# Tuning a nanobody against a Rufibacter tibetensis restriction endonuclease

The surface this nanobody covered in the models was a short helix, with hydrophobic side chains beside charged ones, and the loops around it. It belongs to a restriction endonuclease from Rufibacter tibetensis, possibly a single domain of the enzyme. Every structure and binding effect described here was computed, not measured.

The target: MAKRIRKKEESADPVCALCEREVGFTTLHHLVPREEGGKHGPTAPLCQPCHSTIHLTFTNKELAVLYNSIPALREAEELQKYLHWVRTKRLDKITNRRGKRK

The starting nanobody: QVQLVESGGGLVQAGGSLRLSCTASGRTSNIIAMAWFRQAPGKEREFLATVRFRTGKTYYMDSVKGRFTISRDKGKNTVYLQMDSLKPEDTAVYYCTAWVTRRGIESYWGQGTQVTVSS

The two are predicted to dock like this:
């Protein structure tokens, strides 16, 4: 059993569709959440911080009705602080794992 | 506060068409989008389609794409749902929703209008 599935090991790092950083790993975000019927709809690759943040910020209905595209998500007032932070501060994964702040 | 009134529901035979309307009143100046949901008996409420009010940009769930058309009239604060090629499984209460921004996102829901599609 693999200890961890490596998604991309070479050439170009994937780019998060929301924050636009080159990252080591993305997962696919259903632009309309599965809970609102989006299981077979379009997806976008997001880094884990962006993927988690949009679901912590918006309800499934808000995502379906208002933020069903990446441009709409990028323009959301509720995400501007986060997006500024993630782009200007390199998340030190070691720091986060060892000294998580509340 | 936003009040929503749906109209246009009724009984129609399979293959037929209906046009739903929903008019927003009250504090309507900050409507971002209006949308339609439906709820069939014994099922969860289902998102169908949305339209951005400023741009007219639309989004449709696959279950209705090609059969339903959402549109809006900004001057009347009204959203429409043109439903064509209706099937018995489209039988549901249809809800209009309006999404506004003031100090955050607020949603408002109409009382619903019944659509019944007989086979």
């Amino acid at each position: 059993m693999a200890k961890r599935i490596r998604k991309k090991e070479e050439s170009a790092d994937p780019v998060c569709a929301l924050c636009e950083r080159e990252v080591g790993f993305t997962t696919l975000h259903h632009l309309v959440p599965r809970e609102e019927g989006g299981k077979h709809g379009p997806t976008a690759p997001l880094c884990q911080p962006c993927h988690s943040t949009i679901h912590l910020t918006f309800t499934n209905k808000e995502l379906a009705v208002l933020y069903n595209s990446i441009p709409a998500l990028r323009e959301a007032e509720e995400l501007q602080k986060y997006l500024h932070w993630v782009r200007t501060k390199r998340l030190d994964k070691i720091t986060n794992r060892r000294g998580k702040r509340k | 506060q936003v009040q929503l009134v749906e109209s246009g529901g009724g009984l129609v035979q399979a293959g037929g068409s209906l046009r739903l309307s929903c008019t927003a009143s009250g504090r309507t100046s900050n409507i971002i989008a209006m949308a339609w949901f439906r709820q069939a008996p014994g099922k969860e409420r289902e998102f169908l389609a949305t339209v951005r009010f400023r741009t007219g940009k639309t989004y449709y769930m696959d279950s209705v794409k090609g059969r339903f058309t959402i549109s809006r009239d900004k001057g009347k604060n009204t959203v429409y749902l043109q439903m064509d090629s209706l099937k018995p499984e489209d039988t549901a209460v249809y809800y209009c929703t309006a999404w506004v921004t003031r100090r955050g996102i607020e949603s408002y829901w109409g009382q619903g209008t019944q659509v019944t599609v007989s086979s």

Numbering runs sequentially along each chain, not by an antibody scheme. The target helix carried K61, E62, A64, V65 and L66, with Y67 and N68 in the following loop and E77 and E78 in a nearby helix. The nanobody met this surface with all three CDR loops and part of its framework. In each round, a script mutated the best design so far, the incumbent.

## Round 1: R52E

Versus the incumbent, R52E was predicted to bind worse. In CDR2, R52 had lain against target L66 and hydrogen bonded to its backbone, whereas the variant could not be placed reliably. Arginine can donate a hydrogen bond to a backbone carbonyl and glutamate normally cannot, a plausible reason for the loss. The starting design stayed.

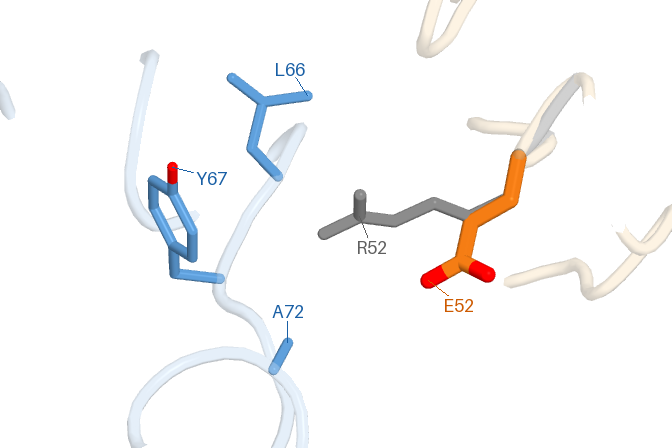
R52E laid onto the earlier pose near target L66, Y67 and A72, with the old side chain gray, the new one orange and target residues blue. Here and below, any dashes link polar atoms that lie close in one sampled model; the text goes by what most predictions agree on, which may be fewer bonds.

## Round 2: T50R and I105L

With T50R and I105L together, the complex was expected to be far less stable. T50 in CDR2 had touched target V65 and hydrogen bonded to its backbone, while I105 in CDR3 had met target E62, L66, Y67 and E78. No dependable binding geometry emerged. Arginine may have been too large for the threonine's spot, but the two effects could not be separated. Both mutations were dropped.

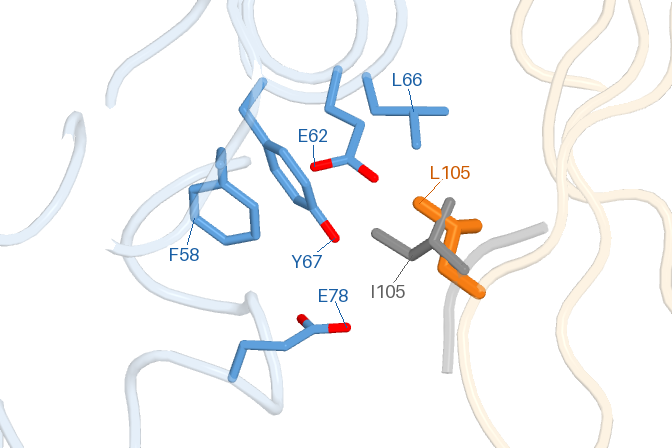
I105L laid onto the earlier pose, with target F58, E62, L66, Y67 and E78.

## Round 3: Y59I

The Y59I variant was predicted to bind about as strongly as the incumbent. This CDR2 tyrosine had rested against target V32 and N68, and isoleucine kept only N68. The ring's reach to V32 apparently added little. With nothing gained, Y59 remained.

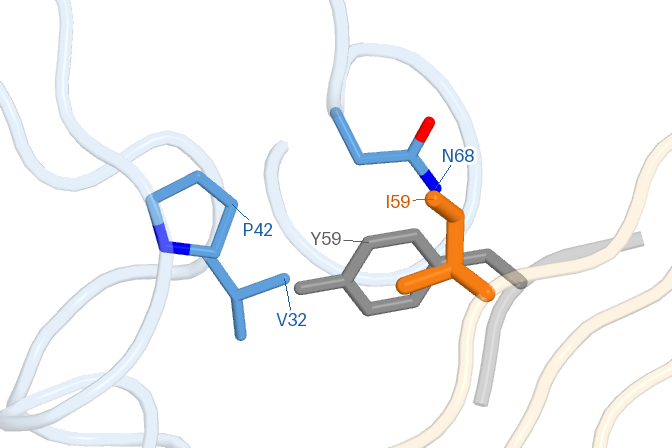
Y59I beside target V32, P42 and N68.

## Round 4: R52K and W99F

When R52K and W99F were introduced, the modelled complex was tighter. K52 preserved arginine's contact and backbone hydrogen bond with target L66. In CDR3, F99 covered target K61, E62, V65 and L66, just as tryptophan had. Both mutations kept the local chemistry while trimming bulk, but the unchanged contacts did not explain the gain, and neither could be credited alone. The double mutant became the incumbent.

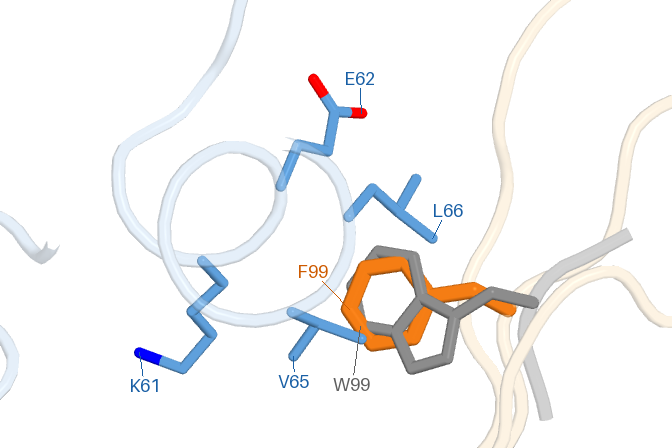
W99F against target K61, E62, V65 and L66.

## Round 5: I105V

Placed in the incumbent, I105V shifted predicted binding unfavorably. By now I105 touched only target E62 and L66, and valine reached both. Framework F47 even gained a backbone-to-backbone hydrogen bond with target E36. The contacts thus gave no clear explanation, though valine, one carbon smaller, may have filled the space less well. I105 was kept.

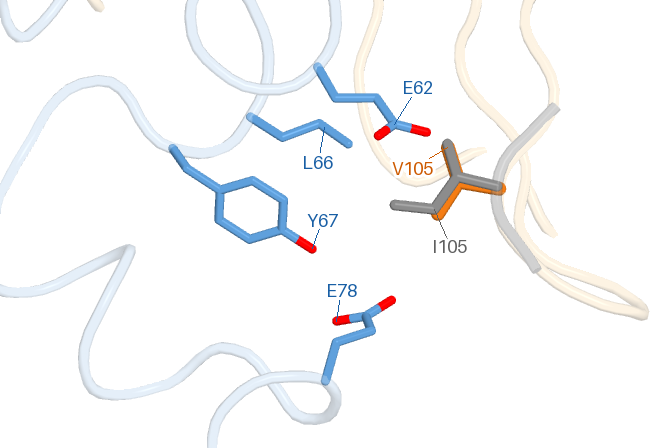
I105V near target E62, L66, Y67 and E78.

## Round 6: F99S

The computed effect of F99S on binding was strongly unfavorable. The phenylalanine ring had spanned the target helix from K61 and E62 to V65 and L66, and with serine the complex had no trustworthy arrangement. A small polar side chain presumably left that greasy surface uncovered. F99 stayed.

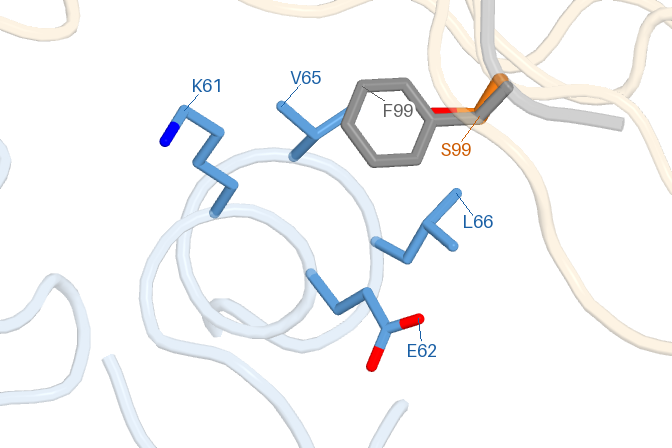
F99S facing target K61, E62, V65 and L66.

## Round 7: A35S

Compared with the incumbent, A35S was predicted to bind far worse. The methyl group of A35, in CDR1, had touched target V65, and the serine variant's position on the target was uncertain. Serine adds just one oxygen, which suggested that this spot lacked either the room or a partner for a hydroxyl. Alanine was retained.

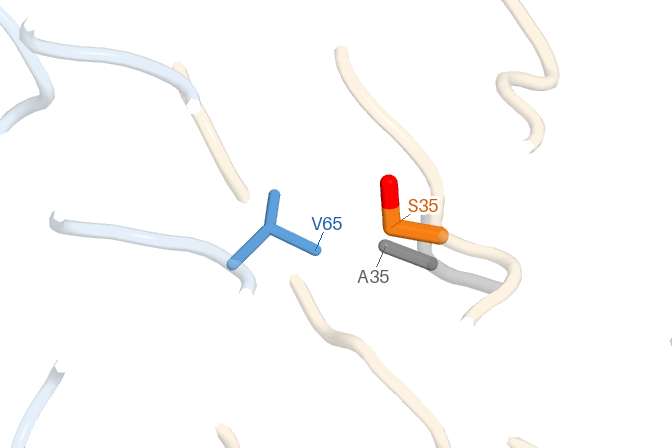
A35S next to target V65.

## Round 8: F99R

With F99R in the binder, the complex was expected to be much less stable. The ring's contacts with target K61, E62, V65 and L66 gave way to an unresolved binding mode. Arginine might in principle pair with E62, but it would also bring positive charge close to K61 and the hydrophobic side chains, probably a poor trade. The incumbent stood.

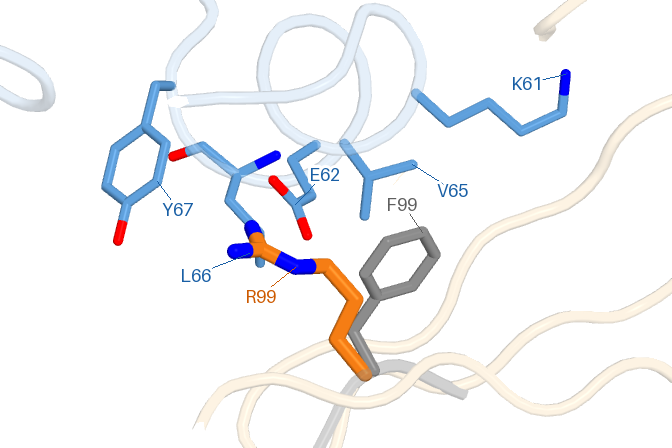
F99R laid onto the earlier pose, with target K61, E62, V65, L66 and Y67.

## Round 9: I32L and F99W

The variant with I32L and F99W was predicted to bind far less strongly. I32 in CDR1 had touched target L66, which F99 also covered, and the pair could not be positioned with confidence. Tryptophan had fitted in the starting design, so it was not excluded in itself. The new neighbors may have crowded each other around L66, but this round could not assign blame. Neither was carried forward.

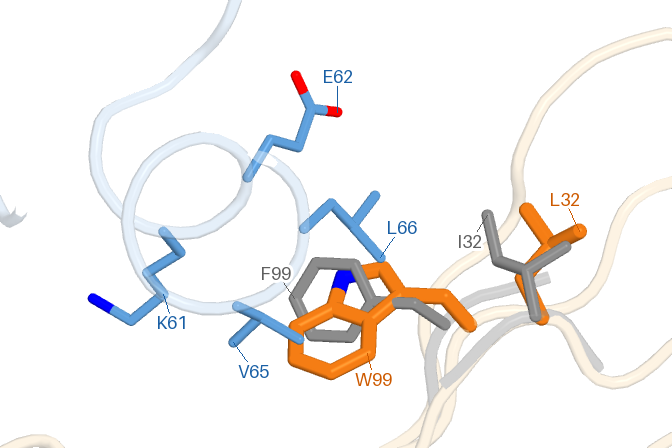
F99W and I32L laid onto the earlier pose, with target K61, E62, V65 and L66.

## Round 10: A35N and F99D

Once A35N and F99D were introduced, the modelled complex was far weaker. Both original residues had touched target V65, and no credible placement survived their replacement. Each mutation put a polar group against that valine, and aspartate also brought negative charge near target E62. Either could have been responsible, and both were discarded.

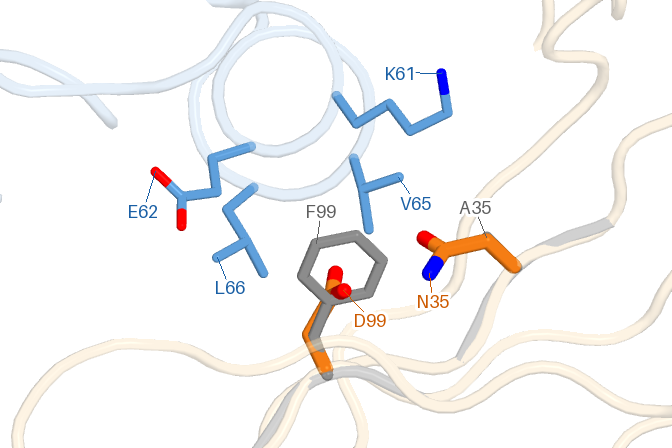
F99D and A35N laid onto the earlier pose, with target K61, E62, V65 and L66.

## Round 11: T101R

Added to the incumbent, T101R shifted predicted binding favorably. T101 in CDR3 had made no steady contact with the target. Arginine hydrogen bonded to target Y67, leaned on E77 and formed salt bridges with E77 and E78. Its length and positive charge seemingly let it use an acidic patch beyond threonine's reach, without giving up an existing contact. This variant took over as incumbent.

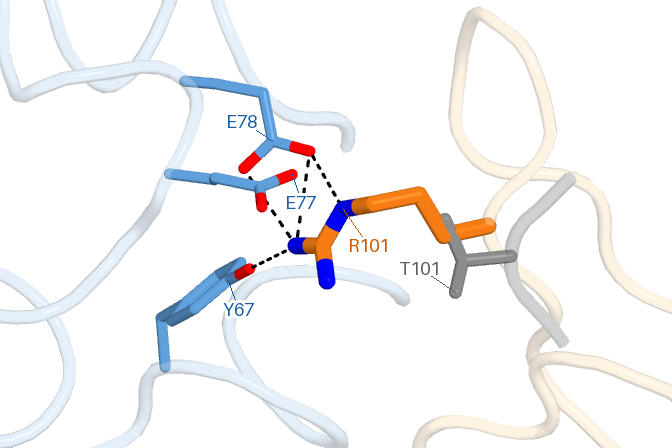
T101R with target Y67, E77 and E78.

## Round 12: T50I

For T50I, the calculated effect on binding was heavily unfavorable. Threonine had both touched target V65 and hydrogen bonded to its backbone, while the isoleucine variant found no convincing fit. Isoleucine keeps the branched shape but is larger and has no hydroxyl. As arginine had hinted in round 2, the position seemed to need a small hydrogen bond donor. T50 stayed.

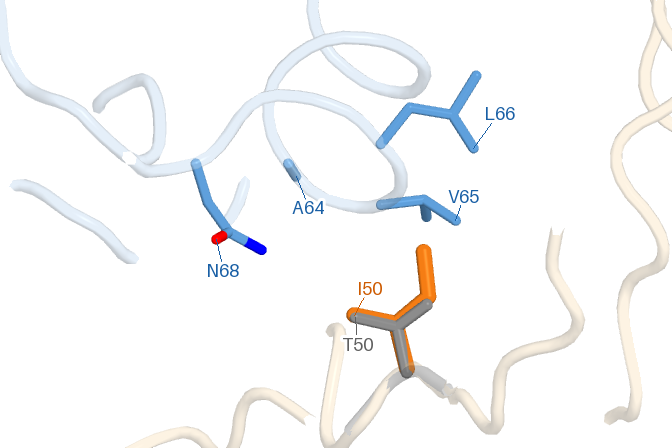
T50I laid onto the earlier pose, near target A64, V65, L66 and N68.

## Round 13: S107D

Against the incumbent, S107D was predicted to bind about equally well. S107 in CDR3 had no lasting target contact, and aspartate only grazed target K61. The charges were complementary, but so fleeting an encounter probably counted for little. The mutation was not adopted.

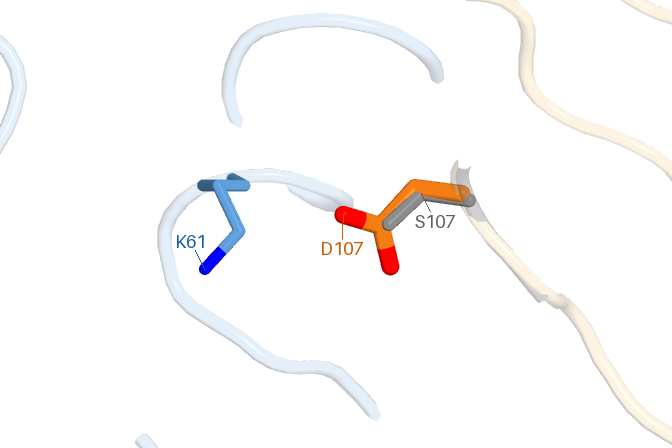
S107D near target K61.

## Round 14: F99Y

With F99Y, the complex was expected to be far less stable. The binder shifted, and Y99 kept only target V65, losing K61, E62 and L66. Binder A35 and F37 came away from V65 and F47 from target A64, while I105 picked up K61. Since the larger tryptophan had once fitted, size alone was an unlikely cause. More plausibly, the hydroxyl at the ring's tip had nowhere suitable to go. F99 remained.

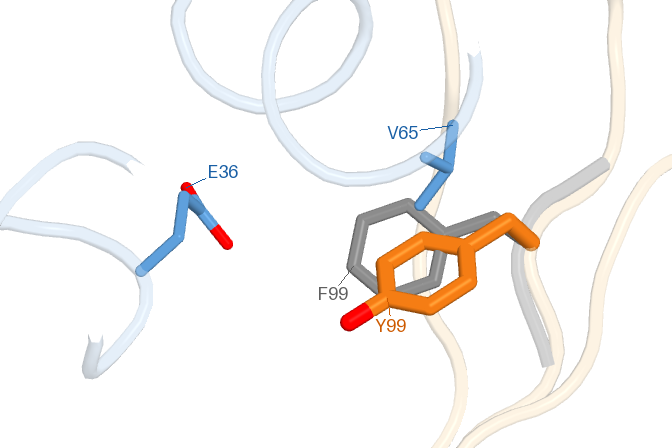
F99Y, with the old binder laid onto the new pose, beside target E36 and V65.

## Round 15: I32L

The I32L variant was predicted to bind more strongly. Leucine touched target L66 just as isoleucine had, so the contacts did not reveal why, although branching farther from the backbone may have given a snugger fit. The same mutation had fared badly in round 9, alongside F99W and before R101 arrived, so its value may depend on its surroundings. It joined the incumbent.

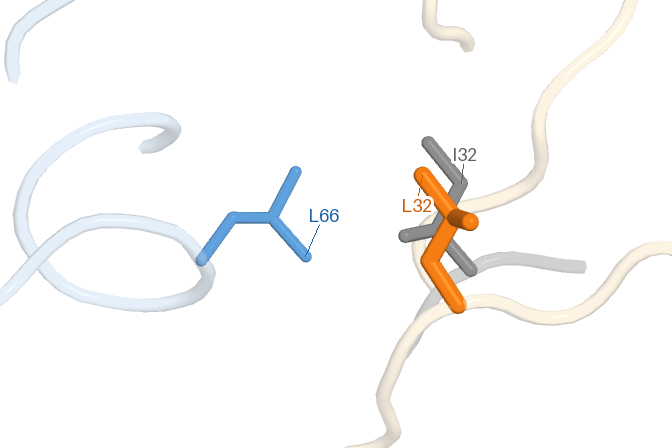
I32L beside target L66.

## Round 16: Y59F

When Y59F was introduced, the modelled complex was about as tight as before. Phenylalanine kept tyrosine's contacts with target V32 and N68, suggesting that the hydroxyl contributed little here. Y59 was left in place.

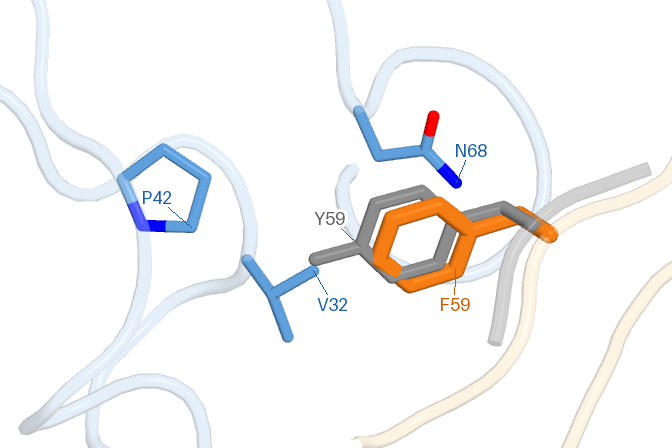
Y59F beside target V32, P42 and N68.

## The final design

The best design overall came from round 15 and carried I32L, R52K, W99F and T101R. It was predicted to bind far better than the start, with a confidently modelled interface.

Its sequence: QVQLVESGGGLVQAGGSLRLSCTASGRTSNILAMAWFRQAPGKEREFLATVKFRTGKTYYMDSVKGRFTISRDKGKNTVYLQMDSLKPEDTAVYYCTAFVRRRGIESYWGQGTQVTVSS

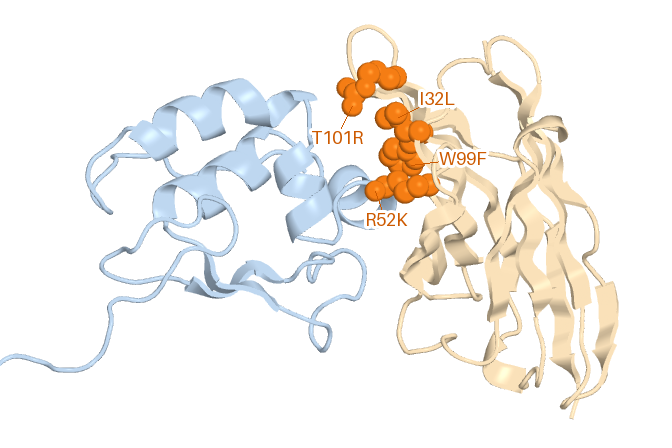
The final complex, with the target pale blue, the binder pale orange and the side chains that differ from the start as orange spheres.

## What this target wants

The predictions favored a close hydrophobic fit around target V65 and L66. On the binder, that meant phenylalanine at 99, a small alanine at 35, leucine at 32 and isoleucine rather than valine at 105. Framework F37, F47, M61 and W109 also contributed contacts but were never varied.

They also favored hydrogen bond donors for the target backbone there: threonine at binder position 50 for V65, and lysine or arginine at 52 for L66. Target Y67, E77 and E78 suited a long, positive arginine at 101. Position 59 accepted tyrosine, phenylalanine or isoleucine, and aspartate at 107 made little difference.

The things to avoid, by these predictions, were polar or charged groups at 35 and 99, even a single added hydroxyl, along with bulkier residues at 50 and an acid at 52.